Scientist: The starting design is an antibody Fv against thioredoxin from Ignavibacteriota.

Target: MKLTAIKDSEFEREVLNAGGLVIANLWAPWSRPSRIALSILEQIGDRHAADLKIVTVNVDKNEKTAKDFGVNKIPTLLFFEGGKLVDRAHGISSLKYLEARINLLISAPASPAMIPQFQSP

Starting design: VH: EVKLQESGPSLVKPSQTLSLTCSVTGDSVKFWSYSWIRQFPGNRLEYMGFVLYDGGTNYNPSLKSRISITRDTSKNQYYLDLNSVTTEDTAVYYCANDPGPYWGQGTTVTVSS VL: DIELTQSPATLSVTPGNSVSISCRASQSLYLYEDIYLLFWYQQKSHESPRLLIKYATTLESGIPSRFSGSGSGTDFTLSINSVETEDLAVYFCQQDLLYSVTFGGGTKLEIK

In silico complex, binder last:
Amino acid sequence: MKLTAIKDSEFEREVLNAGGLVIANLWAPWSRPSRIALSILEQIGDRHAADLKIVTVNVDKNEKTAKDFGVNKIPTLLFFEGGKLVDRAHGISSLKYLEARINLLISAPASPAMIPQFQSP
Amino acid sequence: EVKLQESGPSLVKPSQTLSLTCSVTGDSVKFWSYSWIRQFPGNRLEYMGFVLYDGGTNYNPSLKSRISITRDTSKNQYYLDLNSVTTEDTAVYYCANDPGPYWGQGTTVTVSS
Amino acid sequence: DIELTQSPATLSVTPGNSVSISCRASQSLYLYEDIYLLFWYQQKSHESPRLLIKYATTLESGIPSRFSGSGSGTDFTLSINSVETEDLAVYFCQQDLLYSVTFGGGTKLEIK
């Protein structure tokens, strides 16, 4: 699955007005951890294409989204279910358990599920 | 602006451990990772490894049994330990942020009896 | 590991002429969108390397516009239009794809 790059102007349509589970990955090309996250997310997207939409936001070109959600570290993953922010994860260490988090959200009832926070090193 | 400075011994005996410190100063480094690079006589550059802001590391496979890169975030410092050095480890050692553009000025380390 | 092969190893030029330096990667350096993780550095005598070009084609802030980068996939070129005497240096390509970081062997630019 190729990840869909979006602009600030597209965020409402592509994320907030989308049904189901959407992950917005805030990243930048100068950040090695965020570049590693892109590769991991492509693989996960390939395995979960029917249940998951993944979009990317380059924060160098799209400052509004990062500002609106208070994102000061990259990578940051924002998890939306039915347009509602239900979880966030940041830093490369959070990616160790990412697929387990996704599986919990995919299989959860309609109400928001709590995902265990990945412990920072 | 971000500034990096290497420090440590300029002379190390064969079989010893080379230990270098990179001191980082600057107020805007978010999500940076840091690396060690060395330059041999004759200009060849060799990437040694990196440490991520969360502590994760990755090392050049040719060095993986001898190298350790660590950090102390309270001191804003990163470290290189290279075990069991030989004269072939004689080089200029640089610390750098990824993907640049900030490199230290380098420190020359000679491995000699 | 991804090998980078630079050519030529040495280049001698009269000021005002143009030169090109080649860097070939053993595999694609593509990351995402139009981004290739190929970088060009200049190193003058007794100095640390200086970043010239990032992402194969993007000129680093403060670098003169006579420097340019081109290429995609596995084949990349650094071009210097109207070489000046201050361009005497060794030039390196670097790839930085995820977990593998390597440098080219360098190209020494000599000024006649």
């Amino acid at each position: 699955m190729k990840l869909t790059a979006i602009k600030d102007s597209e965020f409402e349509r592509e994320v907030l007005n989308a049904g189901g589970l959407v992950i917005a990955n805030l990243w930048a090309p100068w950040s090695r951890p965020s570049r590693i996250a892109l590769s991991i997310l492509e693989q996960i997207g390939d395995r979960h294409a029917a249940d998951l939409k993944i979009v990317t936001v380059n924060v160098d070109k799209n400052e509004k989204t990062a500002k609106d959600f208070g994102v000061n570290k990259i990578p940051t993953l924002l998890f939306f279910e039915g347009g509602k922010l239900v979880d966030r994860a940041h830093g490369i260490s959070s990616l160790k358990y990412l697929e387990a988090r996704i599986n919990l959200l995919i299989s959860a009832p309609a109400s928001p599920a709590m995902i265990p926070q990945f412990q920072s090193p | 602006e971000v500034k990096l400075q290497e420090s440590g011994p300029s002379l190390v005996k064969p079989s010893q451990t080379l230990s270098l410190t990179c001191s980082v100063t600057g107020d805007s480094v978010k999500f940076w990772s840091y690396s060690w690079i060395r330059q041999f006589p004759g200009n060849r550059l060799e990437y040694m490894g990196f440490v991520l802001y969360d502590g994760g590391t990755n090392y050049n496979p040719s060095l993986k049994s001898r190298i350790s890169i660590t950090r102390d975030t309270s001191k804003n410092q990163y470290y290189l330990d290279l075990n069991s050095v030989t004269t072939e480890d004689t080089a200029v050692y640089y610390c750098a942020n990824d993907p640049g553009p900030y490199w230290g000025q380098g420190t020359t380390v000679t491995v000699s009896s | 590991d991804i090998e980078l092969t630079q050519s030529p190893a040495t280049l001698s030029v009269t000021p005002g002429n143009s030169v090109s330096i080649s860097c070939r990667a053993s595999q694609s350096l593509y990351l995402y969108e139009d981004i290739y993780l190929l970088f060009w550095y200049q190193q003058k005598s007794h100095e640390s390397p200086r970043l010239l070009i990032k992402y194969a084609t993007t000129l680093e802030s403060g670098i003169p516009s006579r420097f340019s980068g081109s290429g995609s996939g596995t084949d990349f070129t650094l071009s210097i239009n109207s070489v000046e005497t201050e361009d005497l240096a060794v030039y390196f390509c670097q790839q930085d794809l995820l977990y593998s970081v390597t440098f080219g062997g360098g190209t020494k630019l000599e000024i006649k």

How does it sit?

Colleague: All structures and outcomes here are computed predictions, not measurements. Binder residues carry H: or L: for the heavy or light chain, numbered sequentially along each; target residues have no prefix.

The first light-chain loop covers a largely hydrophobic patch around Trp27 and Leu38. L:Asp96 forms salt bridges with Arg32 and Arg35, and H:Asp98 also pairs with Arg32. The heavy-chain loops lie over Trp30, Pro33 and Ile92.

Scientist: L:Tyr32 touches Leu3, Ala5, Trp27, Leu38 and Thr56, hydrogen bonding to Thr56 and the Leu3 and Ala5 backbones. Does L:tyrosine 32 to histidine reduce the hold?

Colleague: No, the predicted hold becomes much firmer, and this variant becomes the parent sequence. Histidine gives up the backbone bonds but keeps the Thr56 bond and most of the packing. A smaller polar ring may fit more comfortably here.

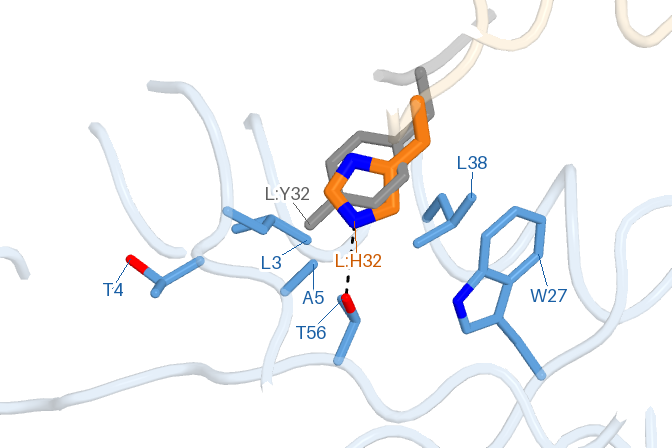
L:tyrosine 32 to histidine, with the old side chain gray, the new one orange, and target residues including Trp27 and Thr56 blue. The close-ups each come from a single predicted structure, whose polar contacts are dashed; the text follows the consensus of the predictions, so the two can differ.

Scientist: L:Leu31 rests against Trp27, Arg35 and Leu38. True or false: L:leucine 31 to alanine, with L:histidine 32 to tyrosine, would cost binding.

Colleague: True, predicted binding falls sharply. No reliable placement emerges, so there are no contacts to interpret. Lost leucine packing may compound the return to tyrosine.

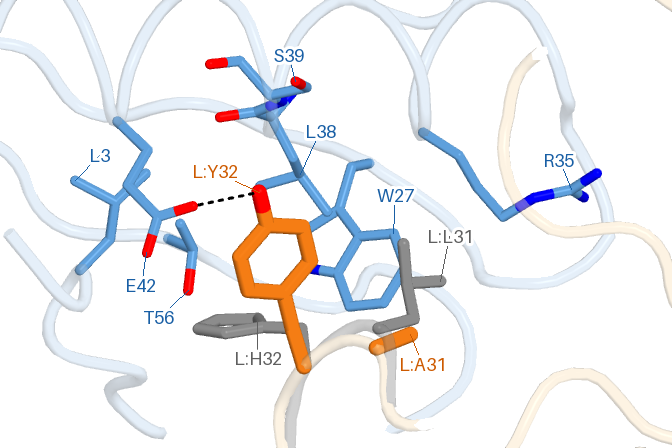
L:leucine 31 to alanine and L:histidine 32 to tyrosine, near Trp27, Arg35 and Leu38.

Scientist: L:Glu33 touches Ala5, and L:Leu37 touches Arg35. Do L:glutamate 33 to aspartate and L:leucine 37 to methionine weaken or strengthen the grip?

Colleague: They strengthen the modelled grip, and both enter the parent sequence. Each keeps its contact, and aspartate adds a salt bridge to Lys61. Elsewhere, the L:Leu97 backbone bonds to Arg35, while H:Tyr53 trades its Ile74 backbone bond for contact with Ile92. The shorter acid may place its charge better, though either substitution could be responsible.

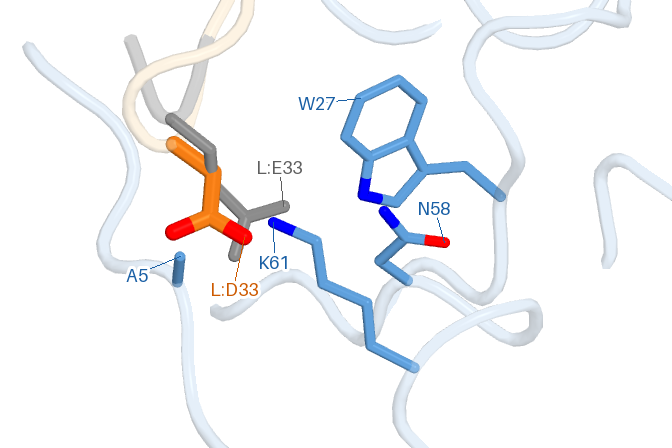
L:glutamate 33 to aspartate, near Ala5 and Lys61.

Scientist: H:Trp32 only grazes Trp30, while L:His32 sits among Trp27, Leu38 and Thr56. Should H:tryptophan 32 to aspartate with L:histidine 32 to valine be avoided?

Colleague: Yes, predicted binding drops. Aspartate bonds to Ser31 and meets Pro33, but valine reaches only Trp27. The lost histidine contacts probably outweigh the additions.

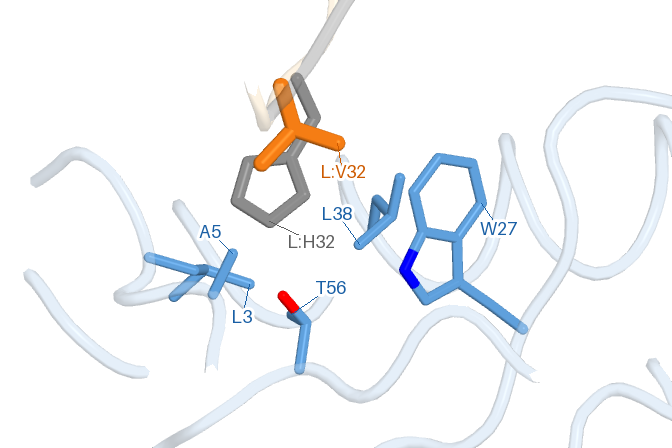
L:histidine 32 to valine, near Trp27, Leu38 and Thr56.

Scientist: H:Pro99 lies against Trp30. Does H:proline 99 to alanine loosen the hold?

Colleague: No, the computed hold is about the same, and the parent sequence stays. Alanine scarcely reaches Trp30, suggesting that this particular contact contributes little.

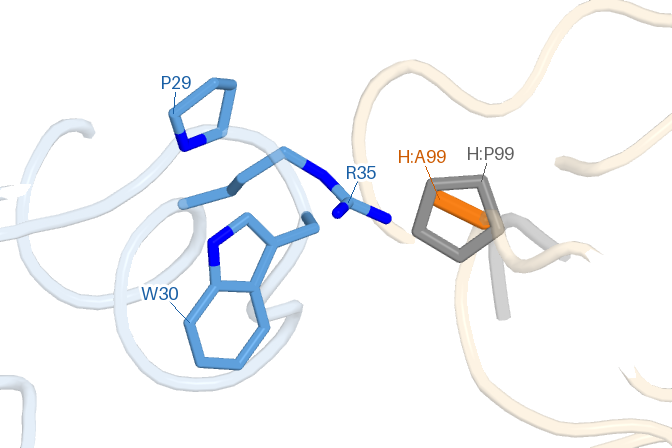
H:proline 99 to alanine, near Pro29 and Trp30.

Scientist: L:His32 has its Thr56 bond and surrounding packing. True or false: L:histidine 32 to glycine would cost binding.

Colleague: True, some predicted binding is lost. Glycine makes no lasting contact. Its neighbours gain contacts with Pro29, Asn58 and Lys61, but these apparently cannot replace the ring.

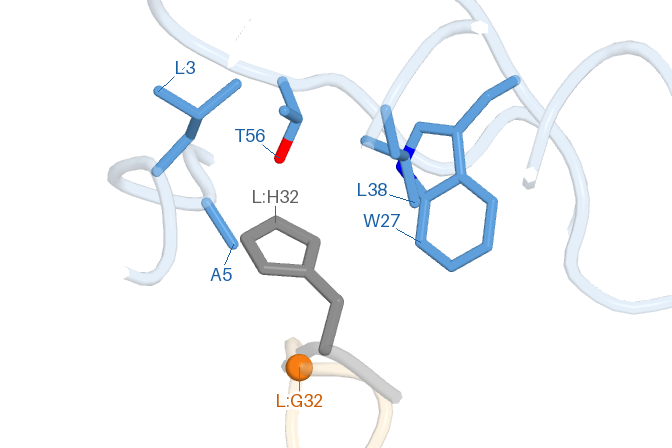
L:histidine 32 to glycine, near Leu3, Trp27 and Thr56.

Scientist: Back at the residue grazing Trp30, does H:tryptophan 32 to glutamine weaken or strengthen the grip?

Colleague: Neither, the modelled grip is essentially unchanged, so the parent sequence keeps tryptophan. Glutamine touches Pro33 and bonds to Ser31 and the Ile74 backbone. Those bonds may only repay the cost of removing polar groups from water.

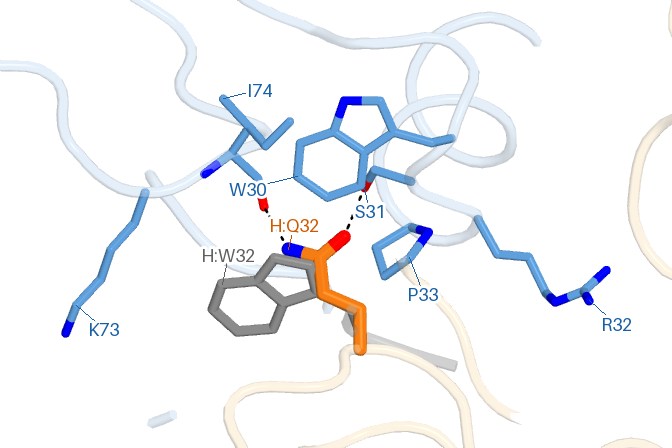
H:tryptophan 32 to glutamine, near Ser31, Pro33 and Ile74.

Scientist: L:His32 bonds to Thr56, and L:Met37 leans on Arg35. Should L:histidine 32 to leucine with L:methionine 37 to leucine be avoided?

Colleague: Yes, expected binding drops steeply. L:Leu37 still meets Arg35, and L:Leu32 keeps most of the packing, but the Thr56 bond disappears, as does L:Leu97's bond to Arg35. Hydrophobic bulk alone seems insufficient, although the two substitutions' effects cannot be separated.

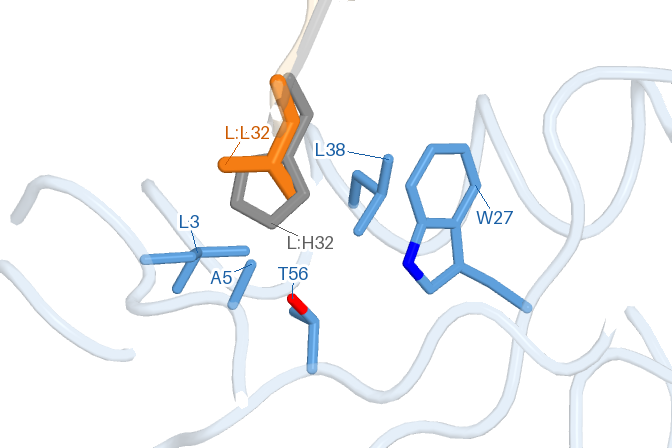
L:histidine 32 to leucine, near Trp27, Leu38 and Thr56.

Scientist: Consider H:tryptophan 32 to glutamine, H:glycine 56 to serine and L:leucine 31 to phenylalanine. The tryptophan skims Trp30, the glycine has no stable contact, and the leucine meets Trp27, Arg35 and Leu38. Is the hold reduced?

Colleague: No, the predicted hold becomes firmer, and all three join the parent sequence. Glutamine again bonds to Ser31 and Ile74, serine stays clear of the target, and phenylalanine keeps leucine's partners. Since glutamine alone is neutral, fuller aromatic packing is a plausible explanation, but this variant does not isolate it.

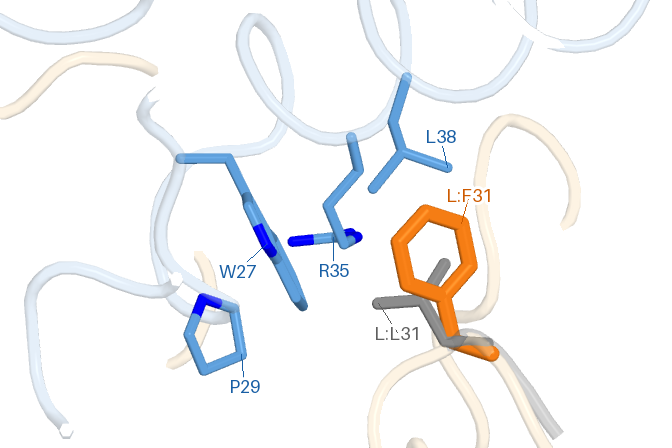
L:leucine 31 to phenylalanine, near Trp27, Arg35 and Leu38.

Scientist: That light-chain loop now covers Trp27 and bonds to Thr56 and Lys61. True or false: combining L:phenylalanine 31 to leucine, L:histidine 32 to phenylalanine and L:aspartate 33 to glutamate would cost binding.

Colleague: True, the computed loss is large. The packing partners remain, but the Thr56 bond and both links to Lys61 vanish. That suggests the loop needs its polar interactions as well as its shape.

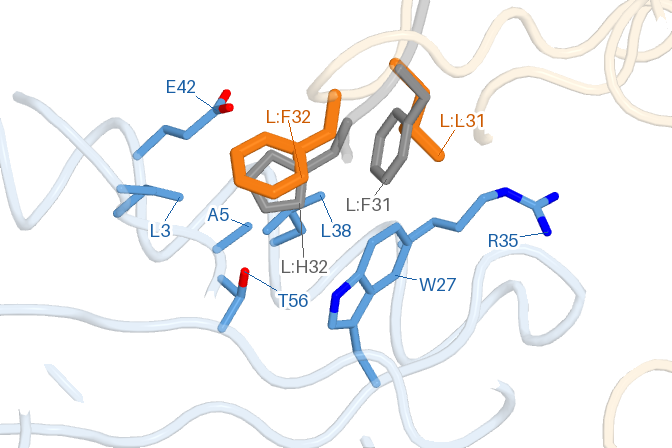
L:phenylalanine 31 to leucine and L:histidine 32 to phenylalanine, near Trp27, Leu38 and Thr56.

Scientist: L:Leu98 touches Arg35 and Ile36 and bonds to Arg32 through its backbone; L:Tyr99 touches Ile36. Do L:leucine 98 to glutamine and L:tyrosine 99 to histidine weaken or strengthen the grip?

Colleague: Neither, the predicted grip is similar, and the parent sequence stands. Glutamine merely brushes Arg32, while histidine retains Ile36. The contacts don't explain why so little changes.

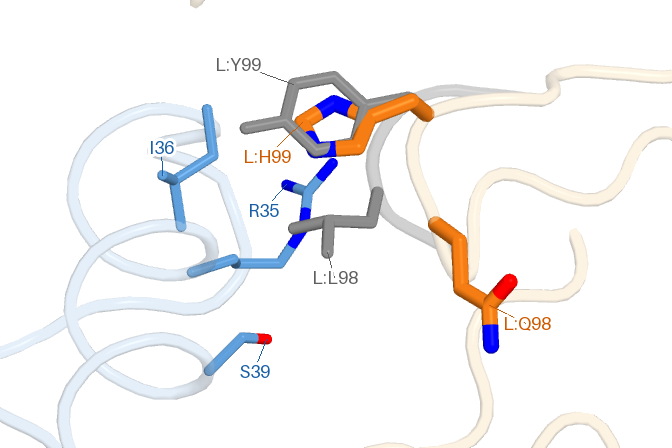
L:leucine 98 to glutamine and L:tyrosine 99 to histidine, near Arg35, Ile36 and Ser39.

Scientist: H:Asp54 hardly reaches Ile92, while L:Tyr55 rests on Pro29 and bonds to the Trp30 backbone. Should H:aspartate 54 to asparagine with L:tyrosine 55 to histidine be avoided?

Colleague: Not necessarily; the pair is predicted to be neutral, though it isn't carried forward. Asparagine remains peripheral, and histidine keeps Pro29 without the Trp30 bond, which therefore looks dispensable.

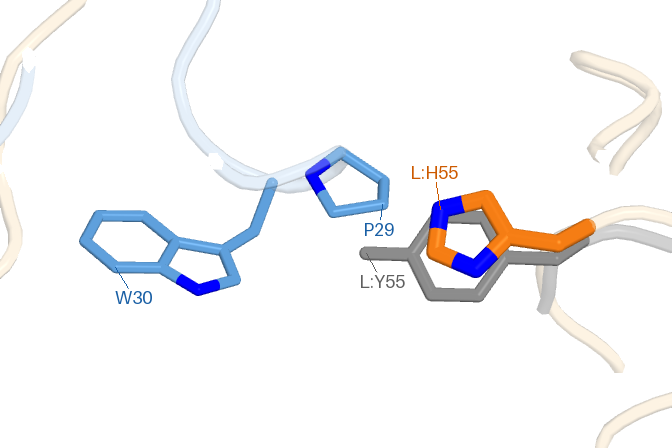
L:tyrosine 55 to histidine, near Pro29 and Trp30.

Scientist: H:Tyr53 covers Pro33 and Ile92, bonding to the latter's backbone; L:Asp33 engages Ala5 and Lys61. Do H:tyrosine 53 to tryptophan and L:aspartate 33 to glycine reduce the hold?

Colleague: Yes, the modelled hold is reduced. Tryptophan finds no stable contact, perhaps because it is too bulky, and glycine loses Lys61 and only skims Ala5. Either loss could account for the decline.

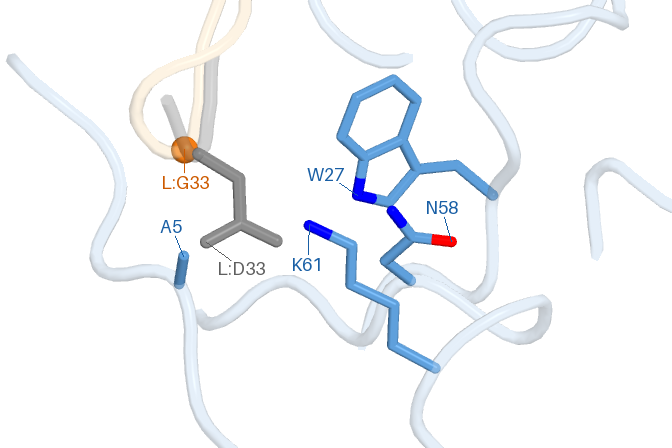
L:aspartate 33 to glycine, near Ala5 and Lys61.

Scientist: H:Leu52 lightly touches Arg32, Pro33 and Ile92, and L:Asp96 pairs with Arg32 and Arg35. True or false: H:leucine 52 to tryptophan with L:aspartate 96 to tyrosine would cost binding.

Colleague: True, predicted binding suffers greatly. Tryptophan settles against Pro33 and Ile92, and tyrosine against Arg32, but both of the aspartate's salt bridges go. H:Gln32 also loses Ser31, Pro33 and Ile74. Removing the charge beside two arginines is a likely cause, and the larger rings may disturb their neighbours.

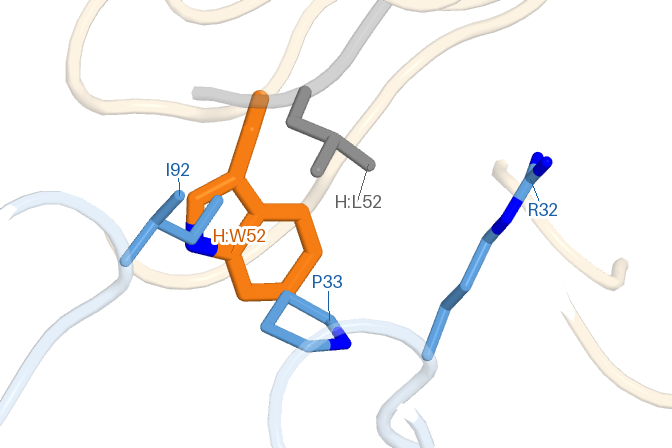
H:leucine 52 to tryptophan, near Arg32, Pro33 and Ile92.

Scientist: H:Asp54 still just brushes Ile92. Does H:aspartate 54 to asparagine alone weaken or strengthen the grip?

Colleague: Neither, the computed grip is essentially unchanged, so aspartate stays. Asparagine makes the same faint contact, and a bond appears between H:Ser33 and Arg32 without evident benefit. The charge on H:Asp54 seems unimportant.

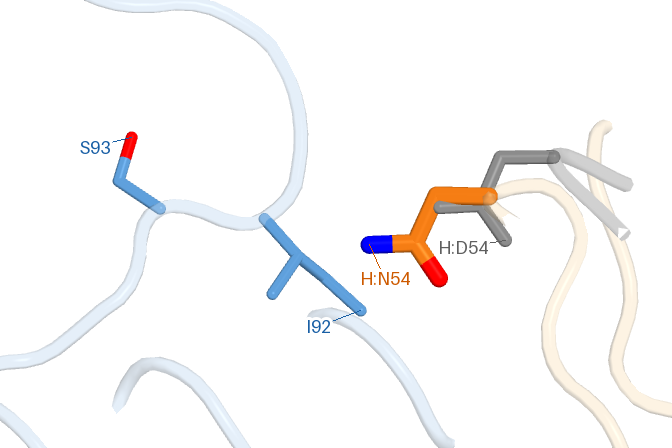
H:aspartate 54 to asparagine, near Ile92 and Ser93.

Scientist: Which design is best overall?

Colleague: The predictions favor this one: VH: EVKLQESGPSLVKPSQTLSLTCSVTGDSVKFQSYSWIRQFPGNRLEYMGFVLYDGSTNYNPSLKSRISITRDTSKNQYYLDLNSVTTEDTAVYYCANDPGPYWGQGTTVTVSS VL: DIELTQSPATLSVTPGNSVSISCRASQSLYFHDDIYMLFWYQQKSHESPRLLIKYATTLESGIPSRFSGSGSGTDFTLSINSVETEDLAVYFCQQDLLYSVTFGGGTKLEIK

It carries H:Gln32, H:Ser56, L:Phe31, L:His32, L:Asp33 and L:Met37, and is expected to bind far better than the starting design, with a confidently modelled interface.

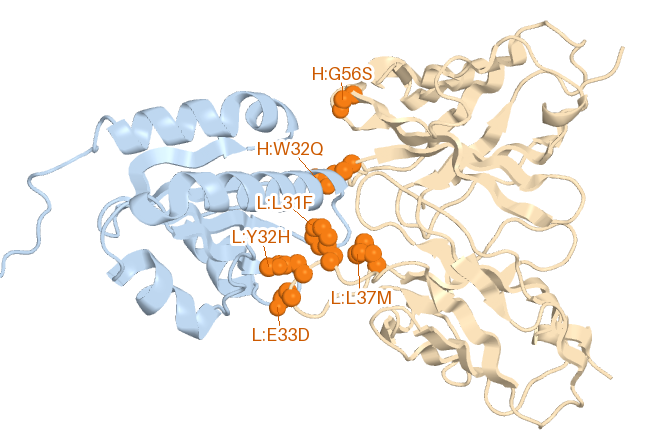
The final complex, with the target pale blue, the binder pale orange, and side chains that differ from the start as orange spheres.

Scientist: What does this target want from a binder?

Colleague: The predictions most clearly favor L:His32, a compact ring that packs beside Trp27 and Leu38 while bonding to Thr56. They favor flanking it with a large hydrophobic residue, L:Phe31, and a short acid facing Lys61, L:Asp33, though both arrive alongside other substitutions. The favored design also meets the target's arginines with the acids L:Asp96 and H:Asp98, the latter never varied, and covers Pro33 and Ile92 with H:Tyr53.

There appears to be latitude at H:Asp54, H:Pro99, L:Tyr55, L:Leu98 and L:Tyr99. The predictions disfavor replacing L:His32 with tyrosine, glycine or a nonpolar side chain, and they disfavor the combinations that shrink L:31, strip the acid from L:33 or L:96, or put tryptophan at H:52 or H:53.